# Minibinder variants against a pyridoxamine 5'-phosphate oxidase domain protein

The target is a pyridoxamine 5'-phosphate oxidase N-terminal domain-containing protein from Candidatus Nomurabacteria.

Target sequence: MFMDNKLLKEIITFLKGDKQKLCTVNTVTEDCKPESAFVYYTFDENLNIYFITRAGSRKYQNGLKNPNISFVTFTENPPKTLQLEGTLSVVTDPKAQRELFPELVTLATERNLVPPISQMDTSEVMFMKITPTWVRFGNFELGRNGDMFQEIKIKG

Starting binder sequence: MRIARITIRKTNGRVSVSGRFLDPGESTTNRVYRSRDDDEIIQEFNFPLPDDDPDELEELVNNFVRAFRRRDRDDRRDRRDRRDRRDR

Computed backbone of the complex, before any changes:
Amino acid sequence: MFMDNKLLKEIITFLKGDKQKLCTVNTVTEDCKPESAFVYYTFDENLNIYFITRAGSRKYQNGLKNPNISFVTFTENPPKTLQLEGTLSVVTDPKAQRELFPELVTLATERNLVPPISQMDTSEVMFMKITPTWVRFGNFELGRNGDMFQEIKIKG
Amino acid sequence: MRIARITIRKTNGRVSVSGRFLDPGESTTNRVYRSRDDDEIIQEFNFPLPDDDPDELEELVNNFVRAFRRRDRDDRRDRRDRRDRRDR
Repeated sequence: MFMDNKLLKEIITFLKGDKQKLCTVNTVTEDCKPESAFVYYTFDENLNIYFITRAGSRKYQNGLKNPNISFVTFTENPPKTLQLEGTLSVVTDPKAQRELFPELVTLATERNLVPPISQMDTSEVMFMKITPTWVRFGNFELGRNGDMFQEIKIKG
Repeated sequence: MRIARITIRKTNGRVSVSGRFLDPGESTTNRVYRSRDDDEIIQEFNFPLPDDDPDELEELVNNFVRAFRRRDRDDRRDRRDRRDRRDR
């Protein structure tokens, strides 16, 4: 009980410290082949992962047919990683979209980069959610003398 | 349904955010512009709102402002944490 709460706080701290907010998401094609893509992400206190994608994208189309998805991100300094498996769904609640949209699209502005949704019509923008079912947090500072990897299975 | 346009202007590191409802027939494509002869970036993001309520538009603009403020707070905290480790 204490370990789960402590680990959750540690993962949240890690995700907050990832200033790029760039990850890979990994979807499965109709014929069971893996496909990977980079997306900007944000998250909530329950480790749900959110991102925006184009309605015609492969990750969106794969997700419509097979909602199983995985996520990974890492930092080098400090050397940590989060792996996550979960179920993909579309965020349709307008209030949730209004909170997510600024969070997801302003990352590029701070870096003077072109946002991924540029040249995309607003009707093509899909808000996506990954509900986690399994997570694995890695802290490579600990080495073999500590708990380098810690896992949580999350029943949905 | 009305489309709201949020305009983000970044000039010399300073960010301002504004919003308006689009007129019928205006393009709803998200765009990025760079100003001639300076380091200004203007970004236009379009977002559908369920009605033309000005309070909904204000809330959306405020959500953008809060997102920028949160990142600024996080950056200041990270600098303090690094300095504290070096000093002790």

All structures and effects of sequence changes described here are computed, not measured.

## V32T/F45N

On the binder's third strand, V32 rests against target P115, while F45, on the fourth, lies against target F101, V105, P115 and I117. Prediction places V32T/F45N below the incumbent, the best design so far, which here is the starting sequence.

T32 meets target V114 instead, and N45 keeps only F101. A small polar amide is probably a poor substitute for a ring on this nonpolar patch, though either replacement could contribute. Neither is kept.

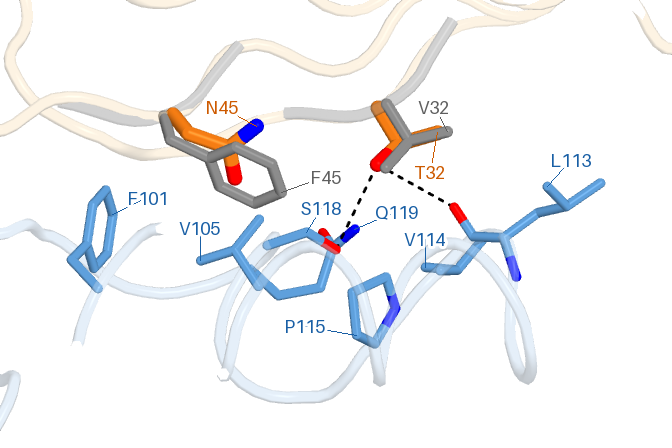
V32T and F45N near target F101, V105, V114 and P115, with old side chains in gray, new ones in orange and target residues in blue. Throughout, dashed lines are the polar contacts of just the one model drawn; the text counts only contacts that most of the models share.

## E59L/R77N/R82D

E59, R77 and R82 belong to the binder's helix, and none has a steady contact with the target. Against the incumbent, E59L/R77N/R82D loses on predicted affinity.

The new residues make no steady contact either, and binder N30 loses its packing against target I117. Altered charge or helix stability may matter, but the contacts offer no clear explanation. The variant is dropped.

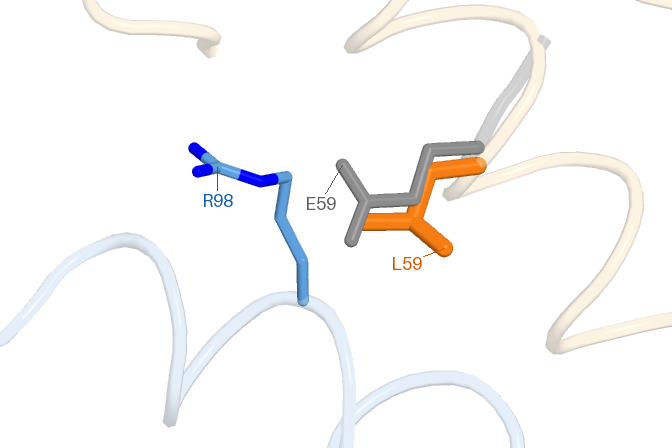
E59L with target R98.

## N46H

N46, on the binder's fourth strand, lies against target T122 and hydrogen-bonds to it through the backbone. The computed binding call for N46H is a loss.

Histidine retains the bond but not the packing. Binder T28 also loses hydrogen bonds to target D121 and T122, and binder T29 leaves target Q119, suggesting that the bulkier ring unsettles the neighboring loop contacts. N46 stays.

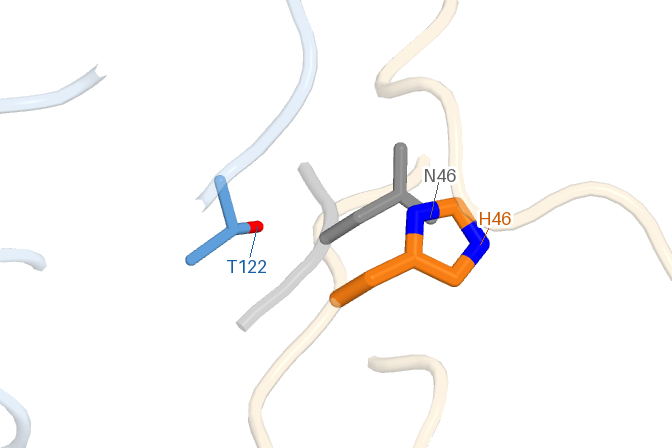
N46H beside target T122.

## Q43E

Q43, on the same binder strand, hydrogen-bonds to target T109 and packs against both T109 and P115. The Q43E variant, set against the incumbent, is predicted to be a stronger binder.

Glutamate keeps all these contacts, and binder T28 adds a backbone hydrogen bond to target T122. A carboxylate has nearly the shape of the amide and can accept a strong bond from a threonine hydroxyl, which may help, although such similar contacts leave the cause uncertain. Q43E becomes the incumbent.

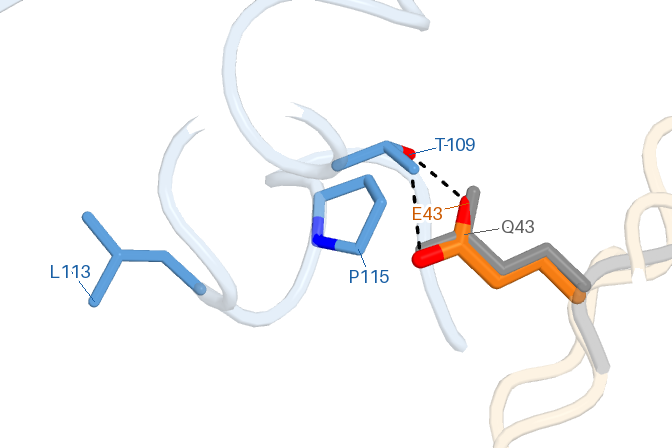
Q43E with target T109, L113 and P115.

## T28R

In a binder loop, T28 hydrogen-bonds to target D121 and pairs its backbone with that of T122. In the model, T28R hurts binding.

Arginine forms a salt bridge with D121, but the backbone pairing disappears, and binder T29 and N30 lose contacts with target Q119 and I117. An exposed ion pair apparently cannot repay the loss of a close fit between the two chains. T28 is retained.

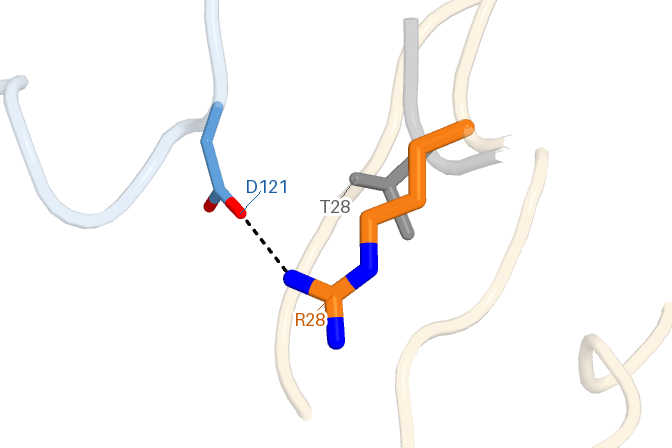
T28R near target D121, with the old binder laid onto the new pose.

## I8T/F45L

I8, on the binder's first strand, only grazes target T109, while F45 spans target F101, V105, P115 and I117. Prediction ranks I8T/F45L far below the incumbent.

T8 remains marginal. L45 reaches F101 and V105 but not P115 or I117, and the contacts of binder N30 rearrange. As with asparagine earlier, the smaller residue fails to bridge the target's helix and loop, so being nonpolar may not suffice. I8T could also disturb the binder's fold, and both are discarded.

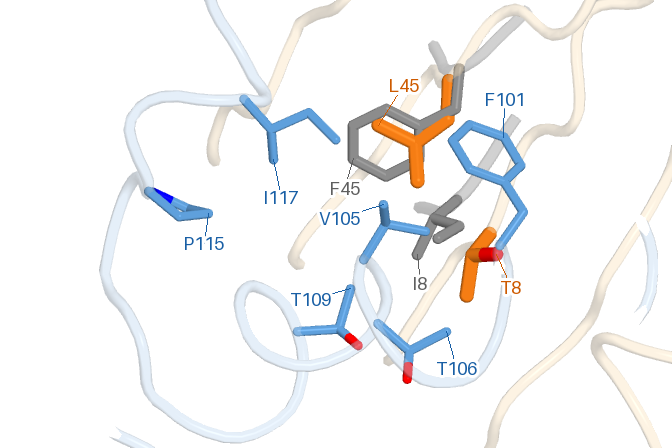
I8T and F45L with target F101, V105, T109, P115 and I117.

## D39N/N63D

D39, on the binder's fourth strand, has no steady target contact, and N63, in its helix, sits against target P102. Against the incumbent, D39N/N63D wins on predicted affinity.

N39 stays out of contact. D63 keeps P102 and forms a salt bridge with target R98, which also gains contacts with binder E59 and L60 while losing its bridge to binder E56. An acid plausibly suits the position beside this arginine, but the two replacements are not tested separately. Both enter the incumbent.

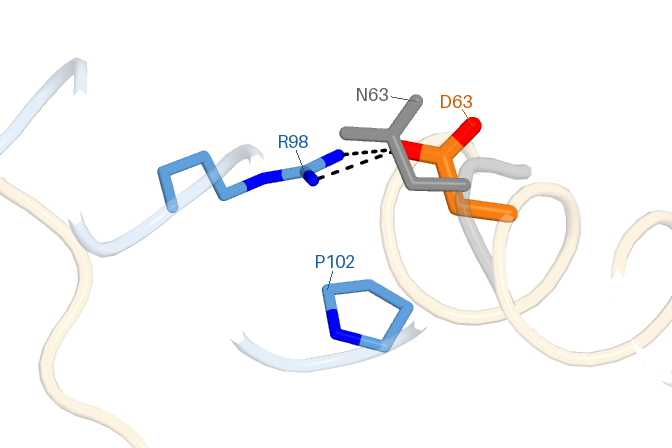
N63D with target R98 and P102.

## T28K/N30Y

Binder T28 bonds to target D121 and T122. In the same loop, N30 lies against target I117, pairs backbones with Q119 and M120, and makes a further bond to the M120 backbone. The predicted call for T28K/N30Y is a large loss.

The model finds no reliable placement for this variant, so its contacts cannot be read. Two long side chains may be incompatible with such a close backbone approach, in keeping with T28R. Neither is adopted.

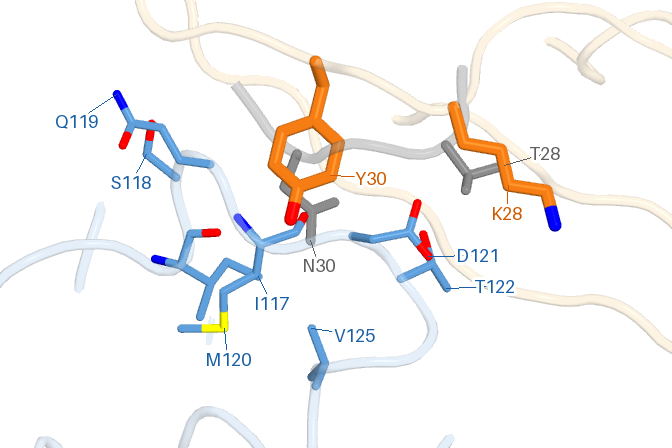
T28K and N30Y beside target I117 through T122, with the variant laid onto the earlier design's pose.

## L49I

L49, on the binder's fourth strand, makes only glancing contact with target R98. Set against the incumbent, L49I is expected to be a weaker binder.

Isoleucine has no steady target contact, and binder E56 now leans on R98. Branching nearer the backbone may alter the binder's own packing, but these small contact changes do not account for the result. Leucine stays.

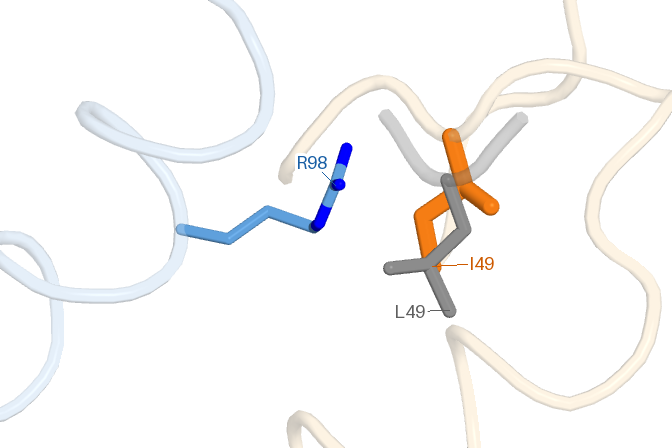
L49I near target R98.

## D63L/D78Y

In the binder's helix, D63 forms a salt bridge with target R98 and touches P102, while D78 just brushes target K19. By prediction, D63L/D78Y neither helps nor hurts binding appreciably.

L63 packs against R98 and P102, Y78 has no steady contact, and binder E56 recovers its bridge to R98. Position 63 therefore does not seem to require a charge, perhaps because leucine can lie along the arginine's nonpolar stem while another acid pairs with its tip. The incumbent is unchanged.

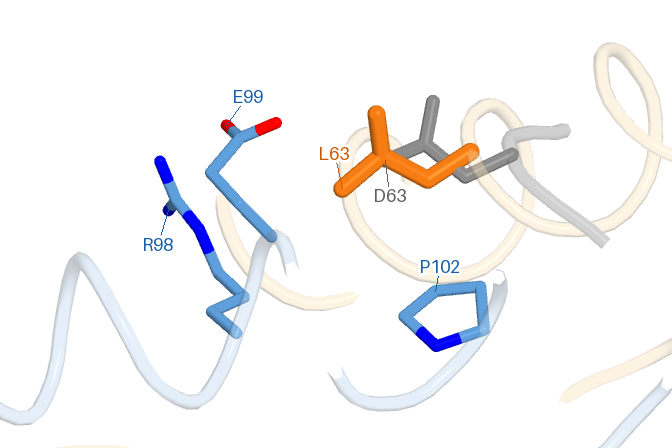
D63L with target R98, E99 and P102.

## G25P/I41L/A67V

Neither G25, in a binder loop, nor I41, on the fourth strand, has a steady target contact at this stage. A67, in the binder's helix, touches target T106. Prediction puts G25P/I41L/A67V above the incumbent.

L41 reaches target T109, V67 rests on target P102 and E103, and binder K10 and E43 gain hydrogen bonds to T109. P25 makes no steady contact but may stiffen its loop. Better filling along the target's helical surface is a plausible reason, though no single replacement can be credited. All three are carried forward.

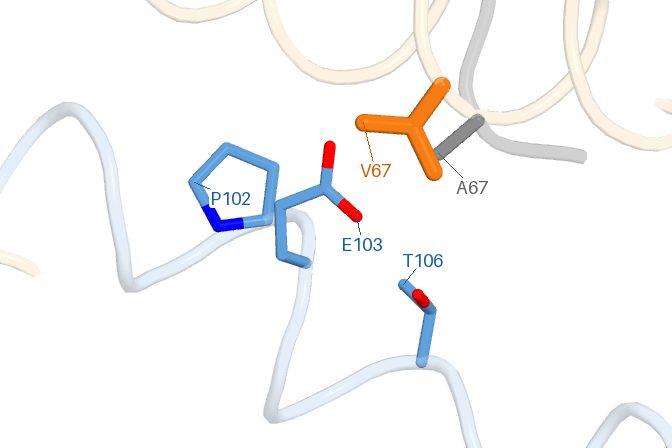
A67V with target P102, E103 and T106.

## R70S

R70 extends from the binder's helix to form a salt bridge with target E103. Against the incumbent, R70S loses heavily on predicted affinity.

No dependable pose emerges. Serine has neither the reach nor the charge to pair with the glutamate, which suggests that this ion pair helps position the helix. R70 is kept.

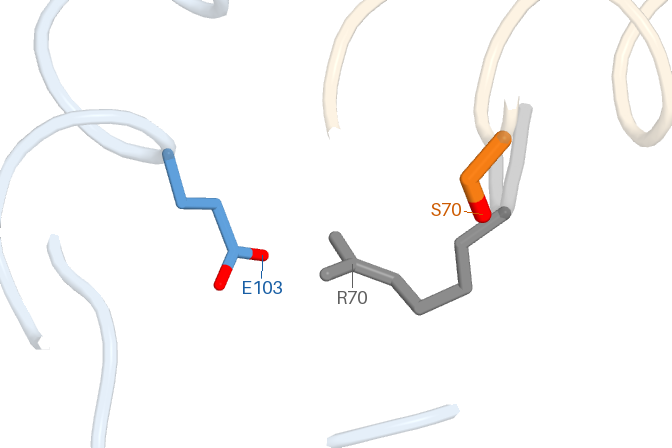
R70S opposite target E103.

## F64V

From the binder's helix, F64 lies across target F101, P102, V105 and T106. The modelled binding call for F64V is a large loss.

Valine reaches only F101 and P102, and the binder shifts, giving up hydrogen bonds from its K10 to target T109 and from its T28 to target D121 and T122. The ring probably fills a space that sets the register of the whole interface. F64 remains.

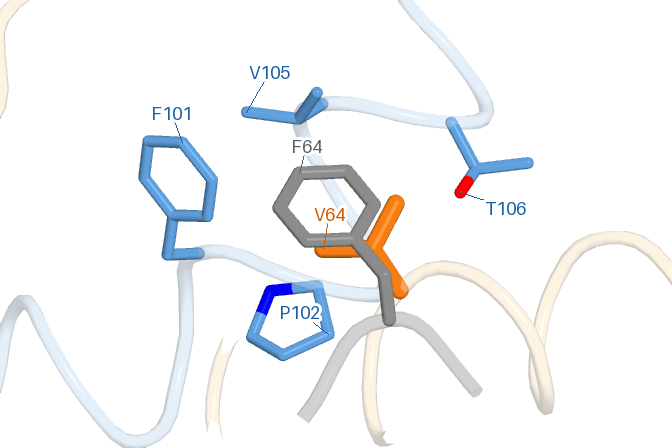
F64V with target F101, P102, V105 and T106.

## T29V/N46P/F68P

Binder loop residue T29 touches target Q119, strand residue N46 now only skims target F101 and T122, and helix residue F68 rests on target T106. Set against the incumbent, T29V/N46P/F68P is predicted to be a far weaker binder.

Its position on the target cannot be modelled with confidence. Proline lacks a backbone NH and restricts the chain, so placing it in both a strand and a helix probably distorts the binder. The individual effects are unresolved, and the variant is set aside.

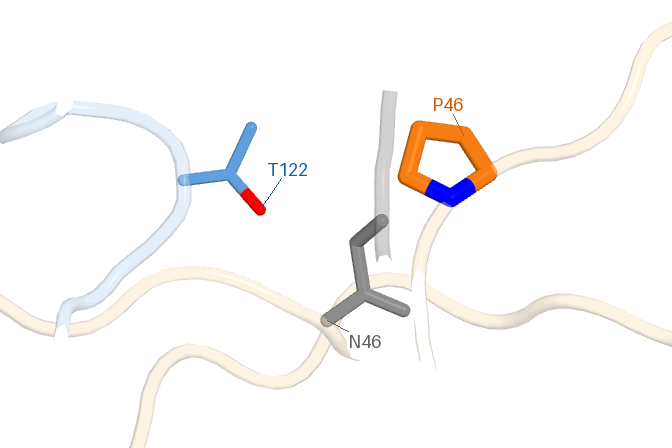
N46P near target T122, with the variant laid onto the earlier design's pose.

## F47N/F68R

F47, on the binder's fourth strand, nestles among target Q97, R98, F101 and F127, while binder F68 contacts target T106. F47N/F68R is computed to hurt binding greatly.

R68 still touches T106, but N47 keeps only F101, and binder L41 and F45 lose packing against target T109 and P115 respectively. Withdrawing a ring from a partly aromatic site is the likelier cause, though F68R may share responsibility. Both phenylalanines stay.

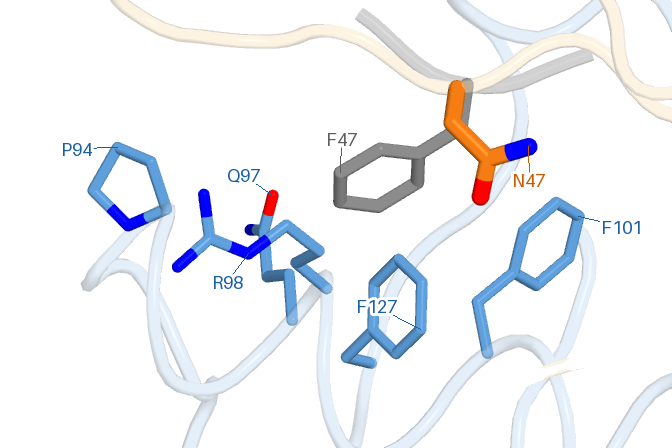
F47N with target P94, Q97, R98, F101 and F127.

## F47H/F64W

Binder F47 and F64 both touch target F101. F47 also meets target Q97, R98 and F127, and F64 meets P102, V105 and T106. Prediction places F47H/F64W far below the incumbent.

The model settles on no trustworthy arrangement. Histidine is smaller and more polar than phenylalanine, and tryptophan is larger, so aromatic character alone seems insufficient at one or both sites. Neither replacement is retained.

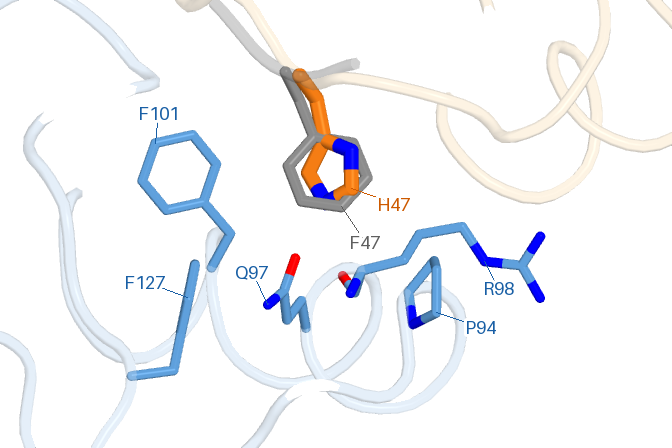
F47H with target P94, Q97, R98, F101 and F127.

## E56D/F64W

In the binder's helix, E56 forms a salt bridge with target R98, and F64 covers target F101, P102, V105 and T106. Against the incumbent, E56D/F64W loses by a wide margin on predicted affinity.

The shorter D56 scarcely reaches R98. W64 loses T106, and binder N30 and V32 lose packing against target I117 and P115 respectively. Together with F64V, this suggests a site sized for phenylalanine, although tryptophan is never tested alone and the lost bridge may count too. The incumbent stands.

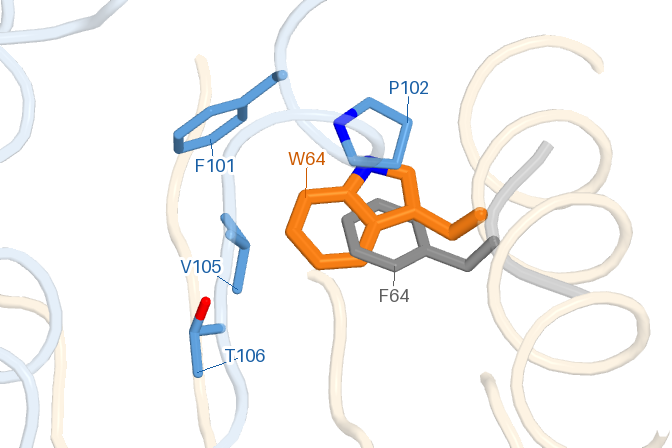
F64W with target F101, P102, V105 and T106.

## R70H/D74Y

Binder R70 pairs with target E103, and D74, a helical turn further on, makes faint contact with target K19. The predicted call for R70H/D74Y is a large loss.

H70 has no steady contact, while Y74 packs against K19 and hydrogen-bonds to the backbone of target K16. Like serine, the short, mostly neutral histidine cannot supply the salt bridge, and the tyrosine contacts apparently do not compensate. The variant is not kept.

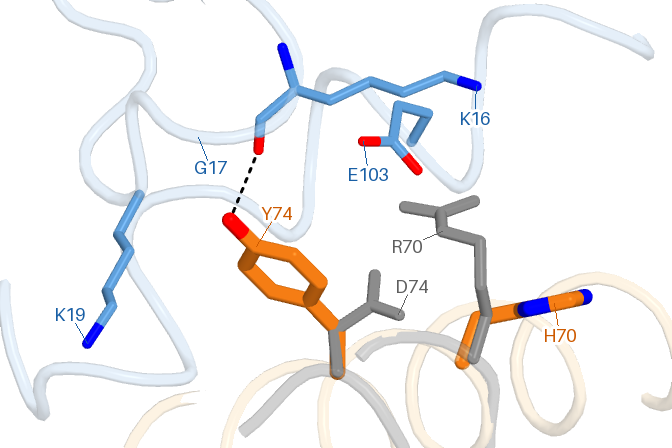
R70H and D74Y with target K16, G17, K19 and E103.

## The resulting design

The best design overall carries G25P/D39N/I41L/Q43E/N63D/A67V. It is predicted to bind far better than the starting sequence, and its interface is modelled with confidence.

Final binder sequence: MRIARITIRKTNGRVSVSGRFLDPPESTTNRVYRSRDDNELIEEFNFPLPDDDPDELEELVNDFVRVFRRRDRDDRRDRRDRRDRRDR

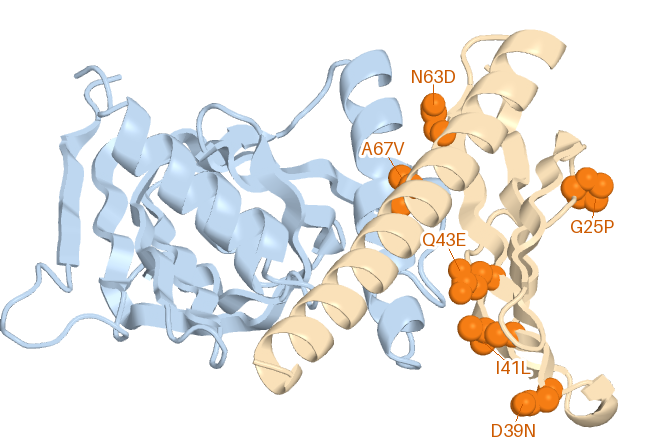
The whole final complex, with the target in pale blue, the binder in pale orange and side chains that differ from the start as orange spheres.

## What this target wants from a binder

The predictions favor phenylalanines at binder positions 45, 47 and 64, gathered around target F101 and extending to P115, I117, F127 and T106. The evidence is most direct for F64, since the other two change only alongside further replacements.

Around this core, they favor a long, positive side chain at binder position 70 facing target E103, which binder R71 also engages. Compact polar residues at 28 and 30 suit backbone pairing with target Q119, M120 and T122. Glutamate is preferred to glutamine at 43, beside target T109, and L41 and V67 add modest nonpolar packing as part of a favorable combination. Near target R98, an acid remains at binder 56, while 63 appears to accept aspartate or leucine.

The predictions argue against resizing the core rings or making them polar, shortening R70, adding bulk at 28, 30 or 46, and putting proline into the contacting strand or helix. They also discourage trading a close backbone fit for a new salt bridge, or assuming that residues with little target contact are free to change.